# Tuning a nanobody against a PqqD family protein

The most distinctive residue at this site is a histidine, set in a short strand with an arginine close by on either side. That strand and a neighbouring helix make up the binding surface of the target, a PqqD family protein from an Elusimicrobiota bacterium. The binder is a 116-residue nanobody. All structures and shifts in binding described here are computational predictions, with no measurement to confirm them.

Target sequence: MIYNQGMGYKPKKGLAHREIDGSVYIVDAAGSRLHRLNGTGSFIWKNLASGKTPGSIAAALRKEFEVSGEEASADTEDFIRELEKAGLVEEK

Starting nanobody: EVKLVESGGGLVQPGGSLRLSCAASGSISRFYKMGWYRQTPGKQRDLVADIGKSLMTSYGDSVKGRFTISRDNTKNTVYLQMNSLKPEDTAVYYCYGVDDDDNRYWGQGTQVTVSS

Structure prediction before any mutation:
């Protein structure tokens, strides 16, 4: 059983998003805002959108950005929390 | 009580630029999000821009493409670079921060006036 993470997180329904020059942009119509993610954040977002779990994303982040496994896990968890506080993701 | 200190406001001609600064009395790392709202008399505060610990940036619709928010942890300061300023950007600009308990902290505001 996946503790605390349940089935993971997914982008909130109805958000438009698009990648431009390696950065993901998210149109948050309800908040009248445009969010821009950096390279690491864009990588995490795209993997969430494709249904990957936080653990799988951290493993992929470690390889893609050549960071330690602990850094990858912390960065992934921190960013998902930030997305949740911004109302851009929801638990599955 | 946390104190946020704004600077860099003033009078500028249309098409000009200004850079606003905001420093927290403690480390800005205590805030998961910092940024700016603006307010004209008689209206609600509008989001201008904010930036998180992950460097995710968010911009209100009226300023996207013209304003850039950035974060300098070594100077404990968040900056708002304001380019291509319009008379409609005239407002009091308030720095704000949000801590991990979702408490919001506000500065006292700095006036930006865009006029010939």
């Amino acid at each position: 059983m996946i503790y605390n993470q349940g089935m993971g997180y997914k982008p909130k329904k109805g958000l438009a998003h698009r990648e431009i020059d390696g950065s993901v942009y998210i149109v948050d119509a309800a908040g009248s805002r445009l969010h821009r993610l950096n390279g690491t954040g864009s990588f995490i977002w795209k993997n969430l959108a494709s249904g990957k779990t936080p653990g799988s994303i951290a493993a992929a982040l470690r390889k893609e950005f050549e960071v330690s496994g602990e850094e990858a896990s912390a960065d992934t968890e921190d960013f998902i929390r930030e997305l949740e506080k911004a109302g851009l993701v929801e638990e599955k | 009580e946390v104190k946020l200190v704004e600077s860099g406001g003033g009078l500028v001609q249309p098409g000009g630029s200004l850079r606003l600064s905001c420093a927290a009395s403690g480390s800005i790392s205590r805030f998961y999000k910092m940024g700016w709202y603006r307010q004209t008399p008689g209206k609600q505060r509008d989001l201008v821009a904010d930036i998180g610990k992950s460097l995710m940036t968010s911009y209100g619709d009226s300023v996207k493409g013209r304003f850039t928010i950035s974060r300098d942890n070594t100077k404990n300061t968040v900056y708002l670079q304001m380019n291509s300023l319009k008379p409609e950007d005239t407002a009091v600009y308030y720095c704000y921060g949000v801590d991990d308990d979702d408490n919001r902290y506000w500065g006292q505001g700095t006036q930006v006036t865009v006029s010939s």

Numbering is sequential along each chain, with no antibody scheme applied. In the starting model, the binder's CDR2 pairs backbone to backbone with the target's strand at Leu34 and Arg36, and also reaches Phe79 and Glu82 on the helix. CDR1 and CDR3 meet the target's Lys85. Each variant makes one change to the best design so far.

## 1. Arginine in place of Ser58

The binder's Ser58, in CDR2, rests against the target's His35 and hydrogen-bonds to it. With arginine here, the predicted bond with the target is far weaker than in the starting design, which stays the best.

No reliable bound structure emerges, so there are no new contacts to inspect. A long, positive side chain is probably hard to fit against a strand that already carries Arg33 and Arg36.

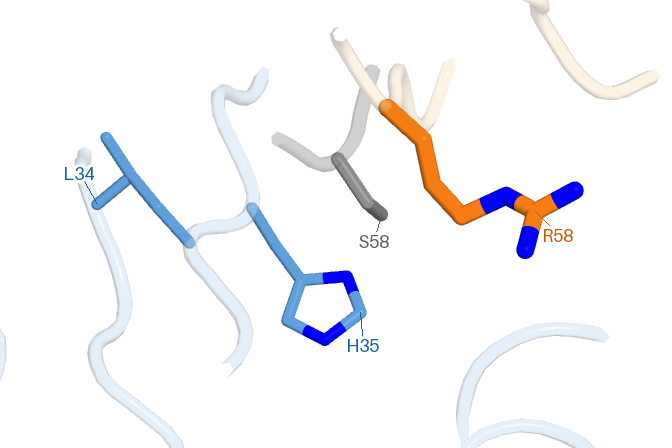
Arginine in place of Ser58 near Leu34 and His35, with the old side chain in gray, the new one in orange and the target's residues in blue. Here and below, any dashes link polar atoms that lie close in one sampled model; only those that persist from model to model count as bonds in the text.

## 2. Threonine in place of Ser58

This change replaces the same serine, the partner of the target's His35. The threonine variant is predicted to outperform the starting design and becomes the best design so far.

Thr58 keeps the hydrogen bond and packing with His35 and also touches the target's Arg33. Threonine offers a hydroxyl plus a methyl group and is well suited to strands, so it likely adds contact without disturbing the pairing.

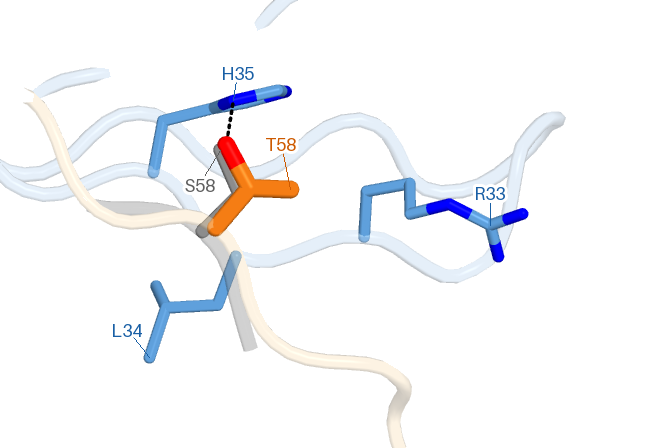
Threonine in place of Ser58, with the target's Arg33, Leu34 and His35.

## 3. Tryptophan in place of Met56

In the current model, Met56 of CDR2 lies against the target's Leu37, where strand and helix meet. The tryptophan variant performs far worse in the prediction than the best design so far, so methionine stays.

The complex cannot be modelled with confidence. Methionine can bend to fit a hydrophobic recess, whereas tryptophan's broad, rigid ring system may simply be too large.

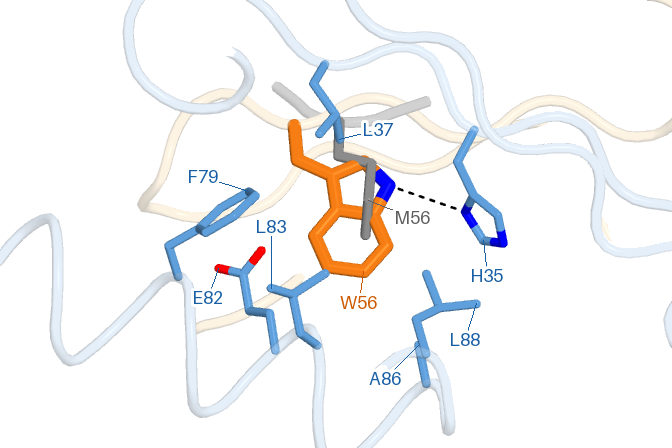
Tryptophan in place of Met56, among target residues including Leu37, Phe79, Glu82 and Leu83.

## 4. Tyrosine in place of Leu55

Leu55 of CDR2 only grazes the target's Arg36 and Asn38. The predicted effect of tyrosine on binding is about neutral, and leucine is kept.

Tyr55 is just as loosely engaged with those residues. The side chain seems to sit at the rim of the interface, where a larger ring finds little to hold.

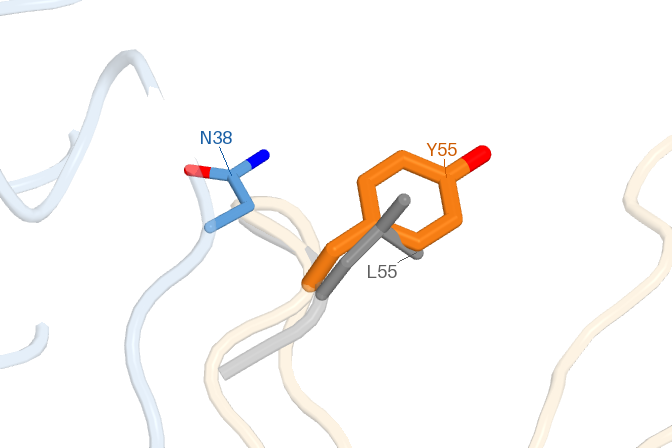
Tyrosine in place of Leu55, beside the target's Asn38.

## 5. Glutamate in place of Thr57

Thr57 of CDR2 meets the target's Arg36 through a hydrogen bond between their backbones. With glutamate, the modelled bond with the target is stronger than in the best design so far, and Glu57 is carried forward alongside Thr58.

The backbone bond survives, and the new side chain lies along Arg36 and forms a salt bridge with it. Elsewhere, the binder's Met56 gains contact with His35, while its Ser54 loses a backbone hydrogen bond to Asn38. The gain probably comes from placing a complementary charge where the strand pairing already holds the residues close.

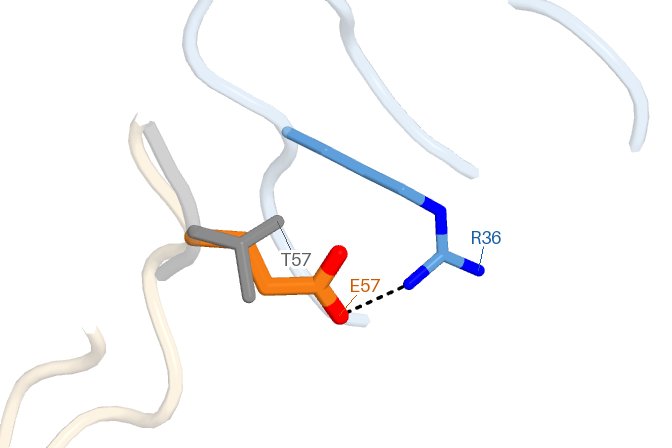
Glutamate in place of Thr57, with the target's Arg36.

## 6. Leucine in place of Gly52

Gly52 of CDR2 has no side chain and makes only glancing contact with the target's Glu82. The leucine variant is expected to do about as well as the best design so far, so glycine remains.

Leu52 packs against Phe79 and Glu82. The binder's Lys53 gains salt bridges to the target's Asp75 and Asp78, and Ser54 regains its backbone bond to Asn38. However, Ser54 loses its hydrogen bonds to Glu82, and the binder's Tyr32 comes away from Lys85. These gains and losses appear to cancel.

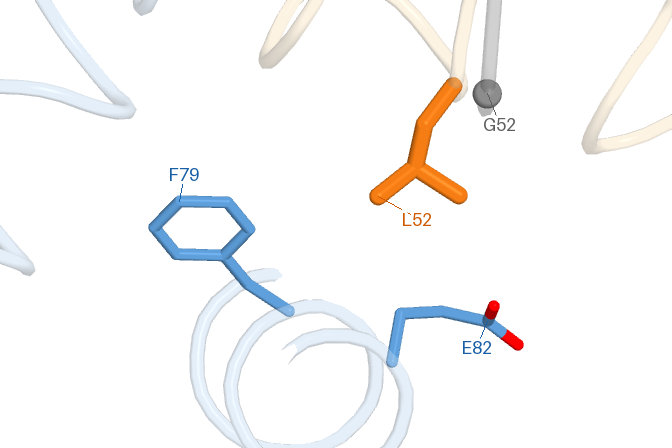
Leucine in place of Gly52, with the target's Phe79 and Glu82.

## 7. Arginine in place of Tyr59

Tyr59, at the end of CDR2, makes a backbone hydrogen bond with the backbone of the target's Leu34. The arginine variant is predicted to perform far worse than the best design so far and is dropped.

It gives no trustworthy bound structure. The contacts do not explain this, since arginine could make the same backbone bond. The ring may support the binder's local shape, or the positive charge may be unwelcome near the target's Arg33.

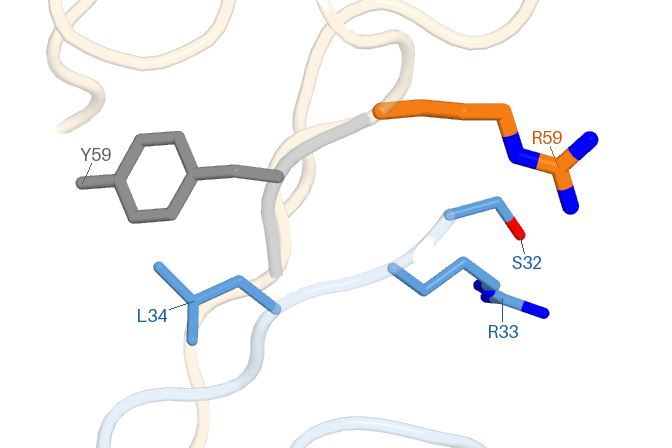
Arginine in place of Tyr59, near the target's Ser32, Arg33 and Leu34.

## 8. Phenylalanine in place of Ser54

Ser54 of CDR2 touches the target's Phe79 and hydrogen-bonds to Glu82 through both backbone and side chain. The computed effect of phenylalanine on binding is strongly negative, so serine stays.

Phe54 sits against the target's Asp75 and Asp78 instead. The bonds to Glu82 are gone, and the binder's Met56 loses contact with Phe79. A bulky ring with no hydroxyl likely pushes this turn out of position, trading well-matched polar contacts for a hydrophobic face against carboxylates.

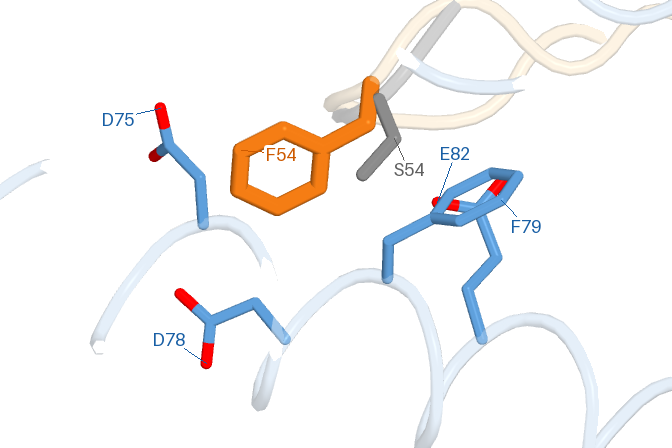
Phenylalanine in place of Ser54, with the target's Asp75, Asp78, Phe79 and Glu82.

## 9. Arginine in place of Gly52

The binder's Gly52 still only skims the target's Glu82. With arginine, the predicted bond with the target is weaker than in the best design so far, and the change is not kept.

Arg52 does pack against Glu82 and form a salt bridge. But Ser54 loses its hydrogen bonds to that glutamate and Met56 loses contact with it. The loop instead makes backbone bonds from Ser54 and Leu55 to the target's Asn38, with Leu55 also touching Thr40. The salt bridge apparently fails to repay what it displaces.

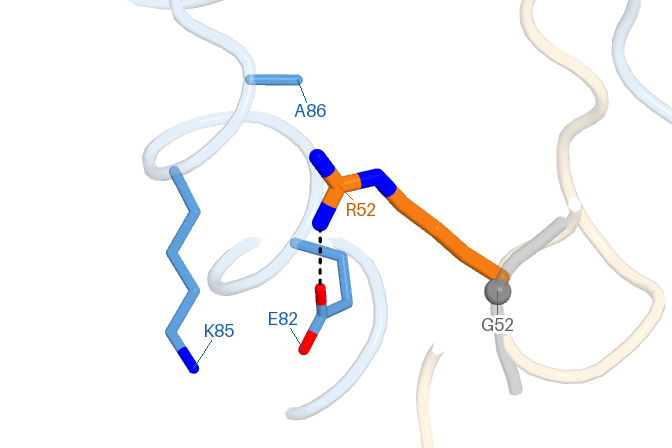
Arginine in place of Gly52, with the target's Glu82, Lys85 and Ala86.

## 10. Isoleucine in place of Asp100

Asp100, in CDR3, brushes the target's Arg81. In the prediction, the isoleucine variant falls short of the best design so far, so aspartate is retained.

Ile100 finds no lasting contact with the target. CDR2 also changes: Ser54 and Leu55 gain backbone bonds to Asn38 and Leu55 touches Thr40, while Ser54 releases Glu82 and Met56 leaves Phe79. Losing a negative charge near the target's Arg81 and Lys85 may matter, though the contacts do not show why CDR2 responds.

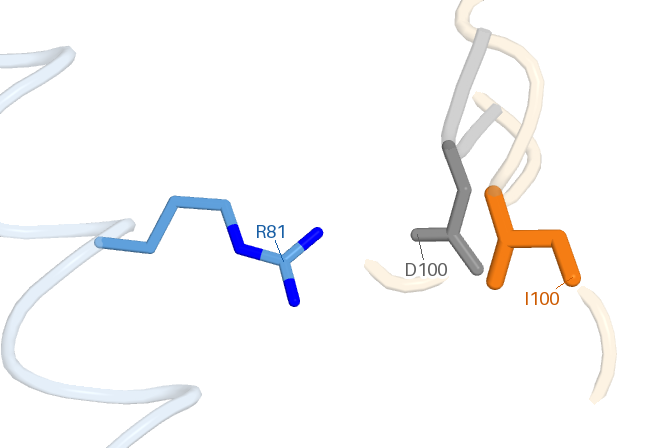
Isoleucine in place of Asp100, near the target's Arg81.

## 11. Alanine in place of Tyr32

The binder's Tyr32, in CDR1, leans on the target's Lys85. The alanine variant is predicted to perform on par with the best design so far, which keeps its tyrosine.

Ala32 has no steady contact with the target, and the rest of the interface is unchanged. This suggests the ring contributes little: a visible contact need not be an important one.

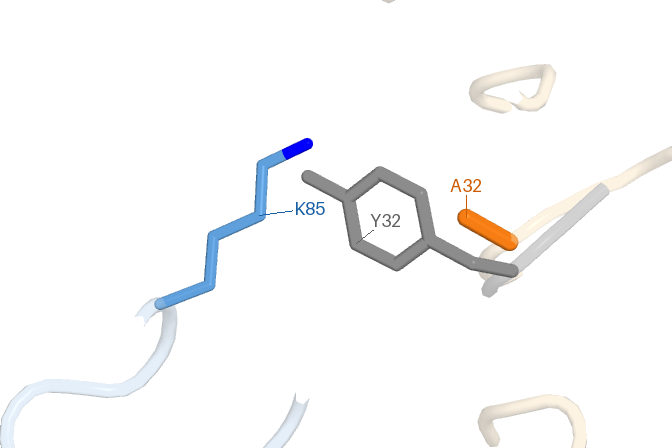
Alanine in place of Tyr32, near the target's Lys85.

## 12. Threonine in place of Gly52

This change again replaces the glycine that lies just within reach of the target's Glu82. The predicted effect of threonine on binding is positive, and Thr52 joins Glu57 and Thr58 in the best design so far.

Thr52 packs against Glu82 and hydrogen-bonds to it, and the only contact lost is between the binder's Met56 and His35. Unlike leucine and arginine, threonine leaves Ser54's bonds to Glu82 intact. It is probably small enough to add to that network without displacing it.

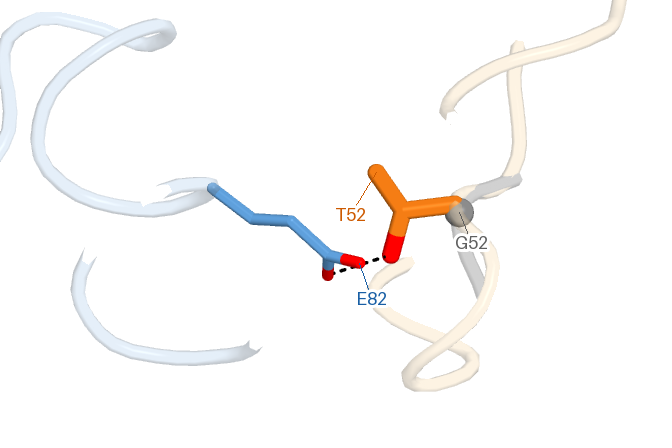
Threonine in place of Gly52, with the target's Glu82.

## 13. Arginine in place of Met56

The binder's Met56 now nestles among the target's Leu37, Phe79, Glu82 and Leu83. With arginine, the modelled bond with the target is much weaker than in the best design so far, so methionine stays.

Arg56 still touches Leu37 and Glu82, and adds a salt bridge to Glu82 and a hydrogen bond to His35, but it no longer packs against Phe79 or Leu83. Ser54's backbone bond moves from Glu82 to Asn38, which Leu55 now also touches. Together with the tryptophan result, this suggests a pocket that needs a hydrophobic side chain of modest size.

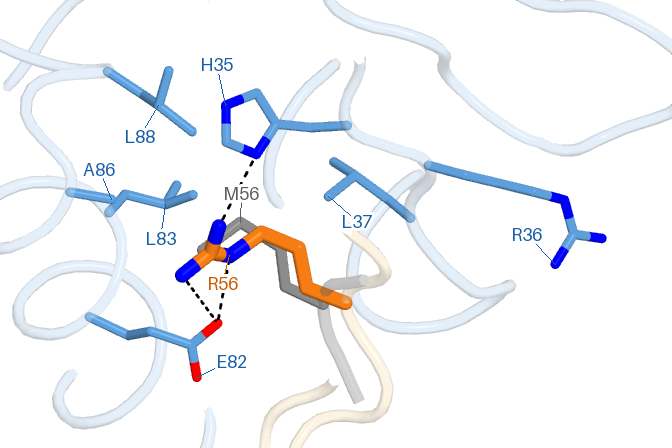
Arginine in place of Met56, among target residues including His35, Leu37, Glu82 and Leu83.

## 14. Phenylalanine in place of Tyr59

The binder's Tyr59 pairs with the target's Leu34 through its backbone. The phenylalanine variant is expected to roughly match the best design so far, and tyrosine is kept.

Phe59 makes the same backbone bond. The hydroxyl therefore looks dispensable, and the contrast with arginine suggests that an uncharged ring suits this position.

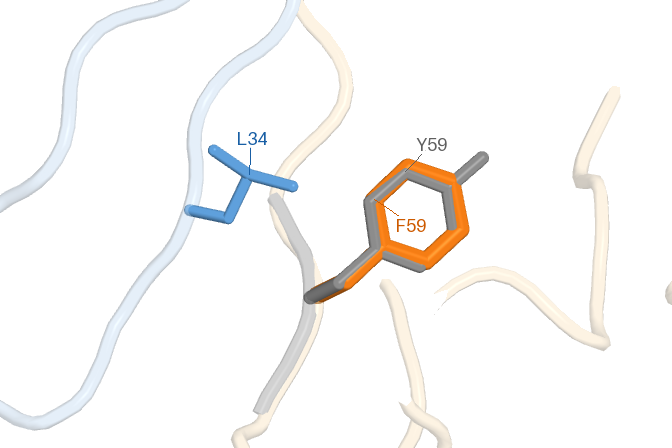
Phenylalanine in place of Tyr59, with the target's Leu34.

## 15. Histidine in place of Leu55

The binder's Leu55 remains in only faint contact with the target's Arg36 and Asn38. The histidine variant performs about level with the best design so far in the prediction, so leucine remains.

His55 settles against Asn38, with no evident benefit. As with tyrosine, the result points to a tolerant position at the edge of the site.

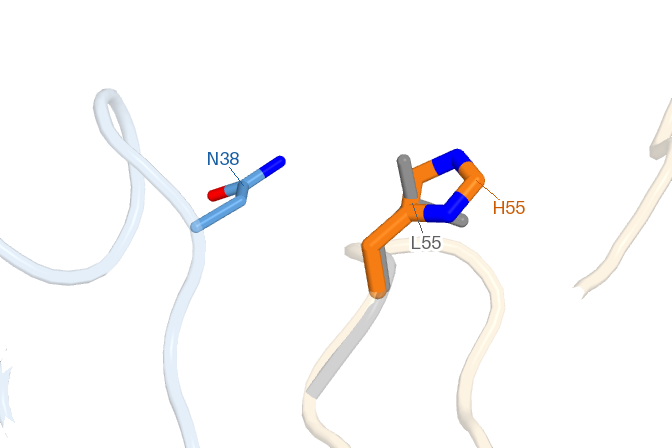
Histidine in place of Leu55, beside the target's Asn38.

## 16. Histidine in place of Thr52

The binder's Thr52 touches and hydrogen-bonds to the target's Glu82. The computed effect of histidine on binding is negative, and threonine stays.

His52 packs against Phe79 and Glu82 but makes no hydrogen bond to the glutamate. Ser54 loses its contact with Phe79 and its backbone bond to Glu82. The binder's Lys33 and Lys53 gain salt bridges to Glu82 and Asp78, respectively, and its Tyr32 swaps packing on Lys85 for a hydrogen bond. Those additions apparently do not make up for the close fit that a small hydroxyl side chain allows.

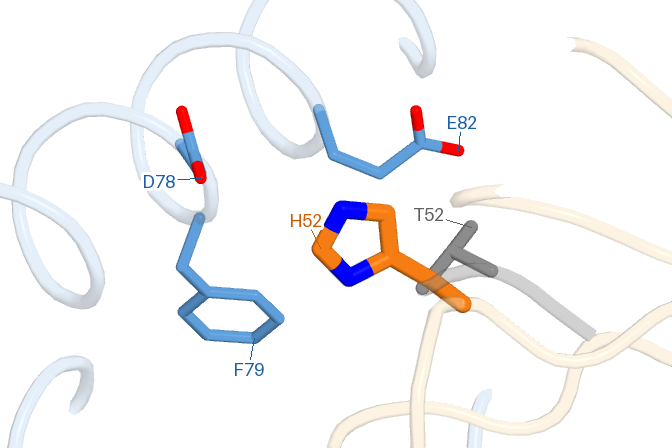
Histidine in place of Thr52, with the target's Asp78, Phe79 and Glu82.

## The best design overall

The best design is variant 12, with threonine in place of Gly52, glutamate in place of Thr57 and threonine in place of Ser58. Its interface is modelled with confidence, and it is predicted to bind far better than the starting nanobody.

Final sequence: EVKLVESGGGLVQPGGSLRLSCAASGSISRFYKMGWYRQTPGKQRDLVADITKSLMETYGDSVKGRFTISRDNTKNTVYLQMNSLKPEDTAVYYCYGVDDDDNRYWGQGTQVTVSS

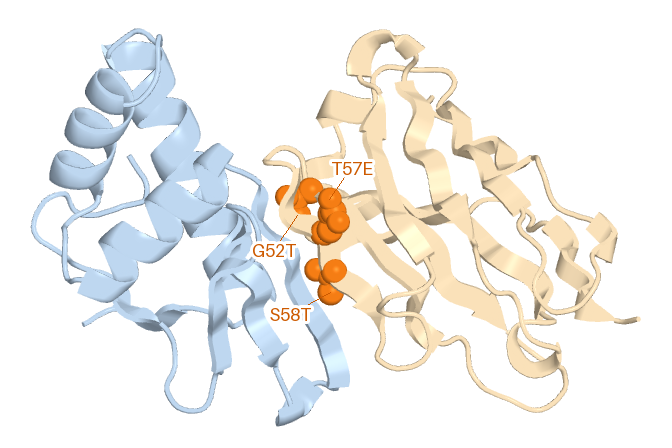
The whole final complex, with the target in pale blue, the binder in pale orange and the side chains that differ from the start as orange spheres.

## What this target wants from a binder

The predictions favor an interface carried by CDR2, with the backbone of binder positions 57 and 59 paired to the target's Arg36 and Leu34. Along that strand, they favor glutamate at 57 to meet Arg36, threonine at 58 against His35 and Arg33, and an aromatic ring at 59.

Toward the helix, they favor a flexible hydrophobic residue, methionine, at 56 among Leu37, Phe79 and Leu83, with small hydroxyl side chains at 52 and 54 bonding to Glu82. Aspartate is preferred over isoleucine at 100. In the final model, it makes a backbone hydrogen bond with the target's Lys85, which also forms a salt bridge with the binder's Asp102. Binder positions 32 and 55 tolerate the changes tried.

The predictions disfavor large rings at 54 and 56, histidine at 52, and arginine at 52, 56, 58 or 59. Above all, they argue against gaining a salt bridge to Glu82 at the cost of the hydrogen bonds and hydrophobic packing already around it.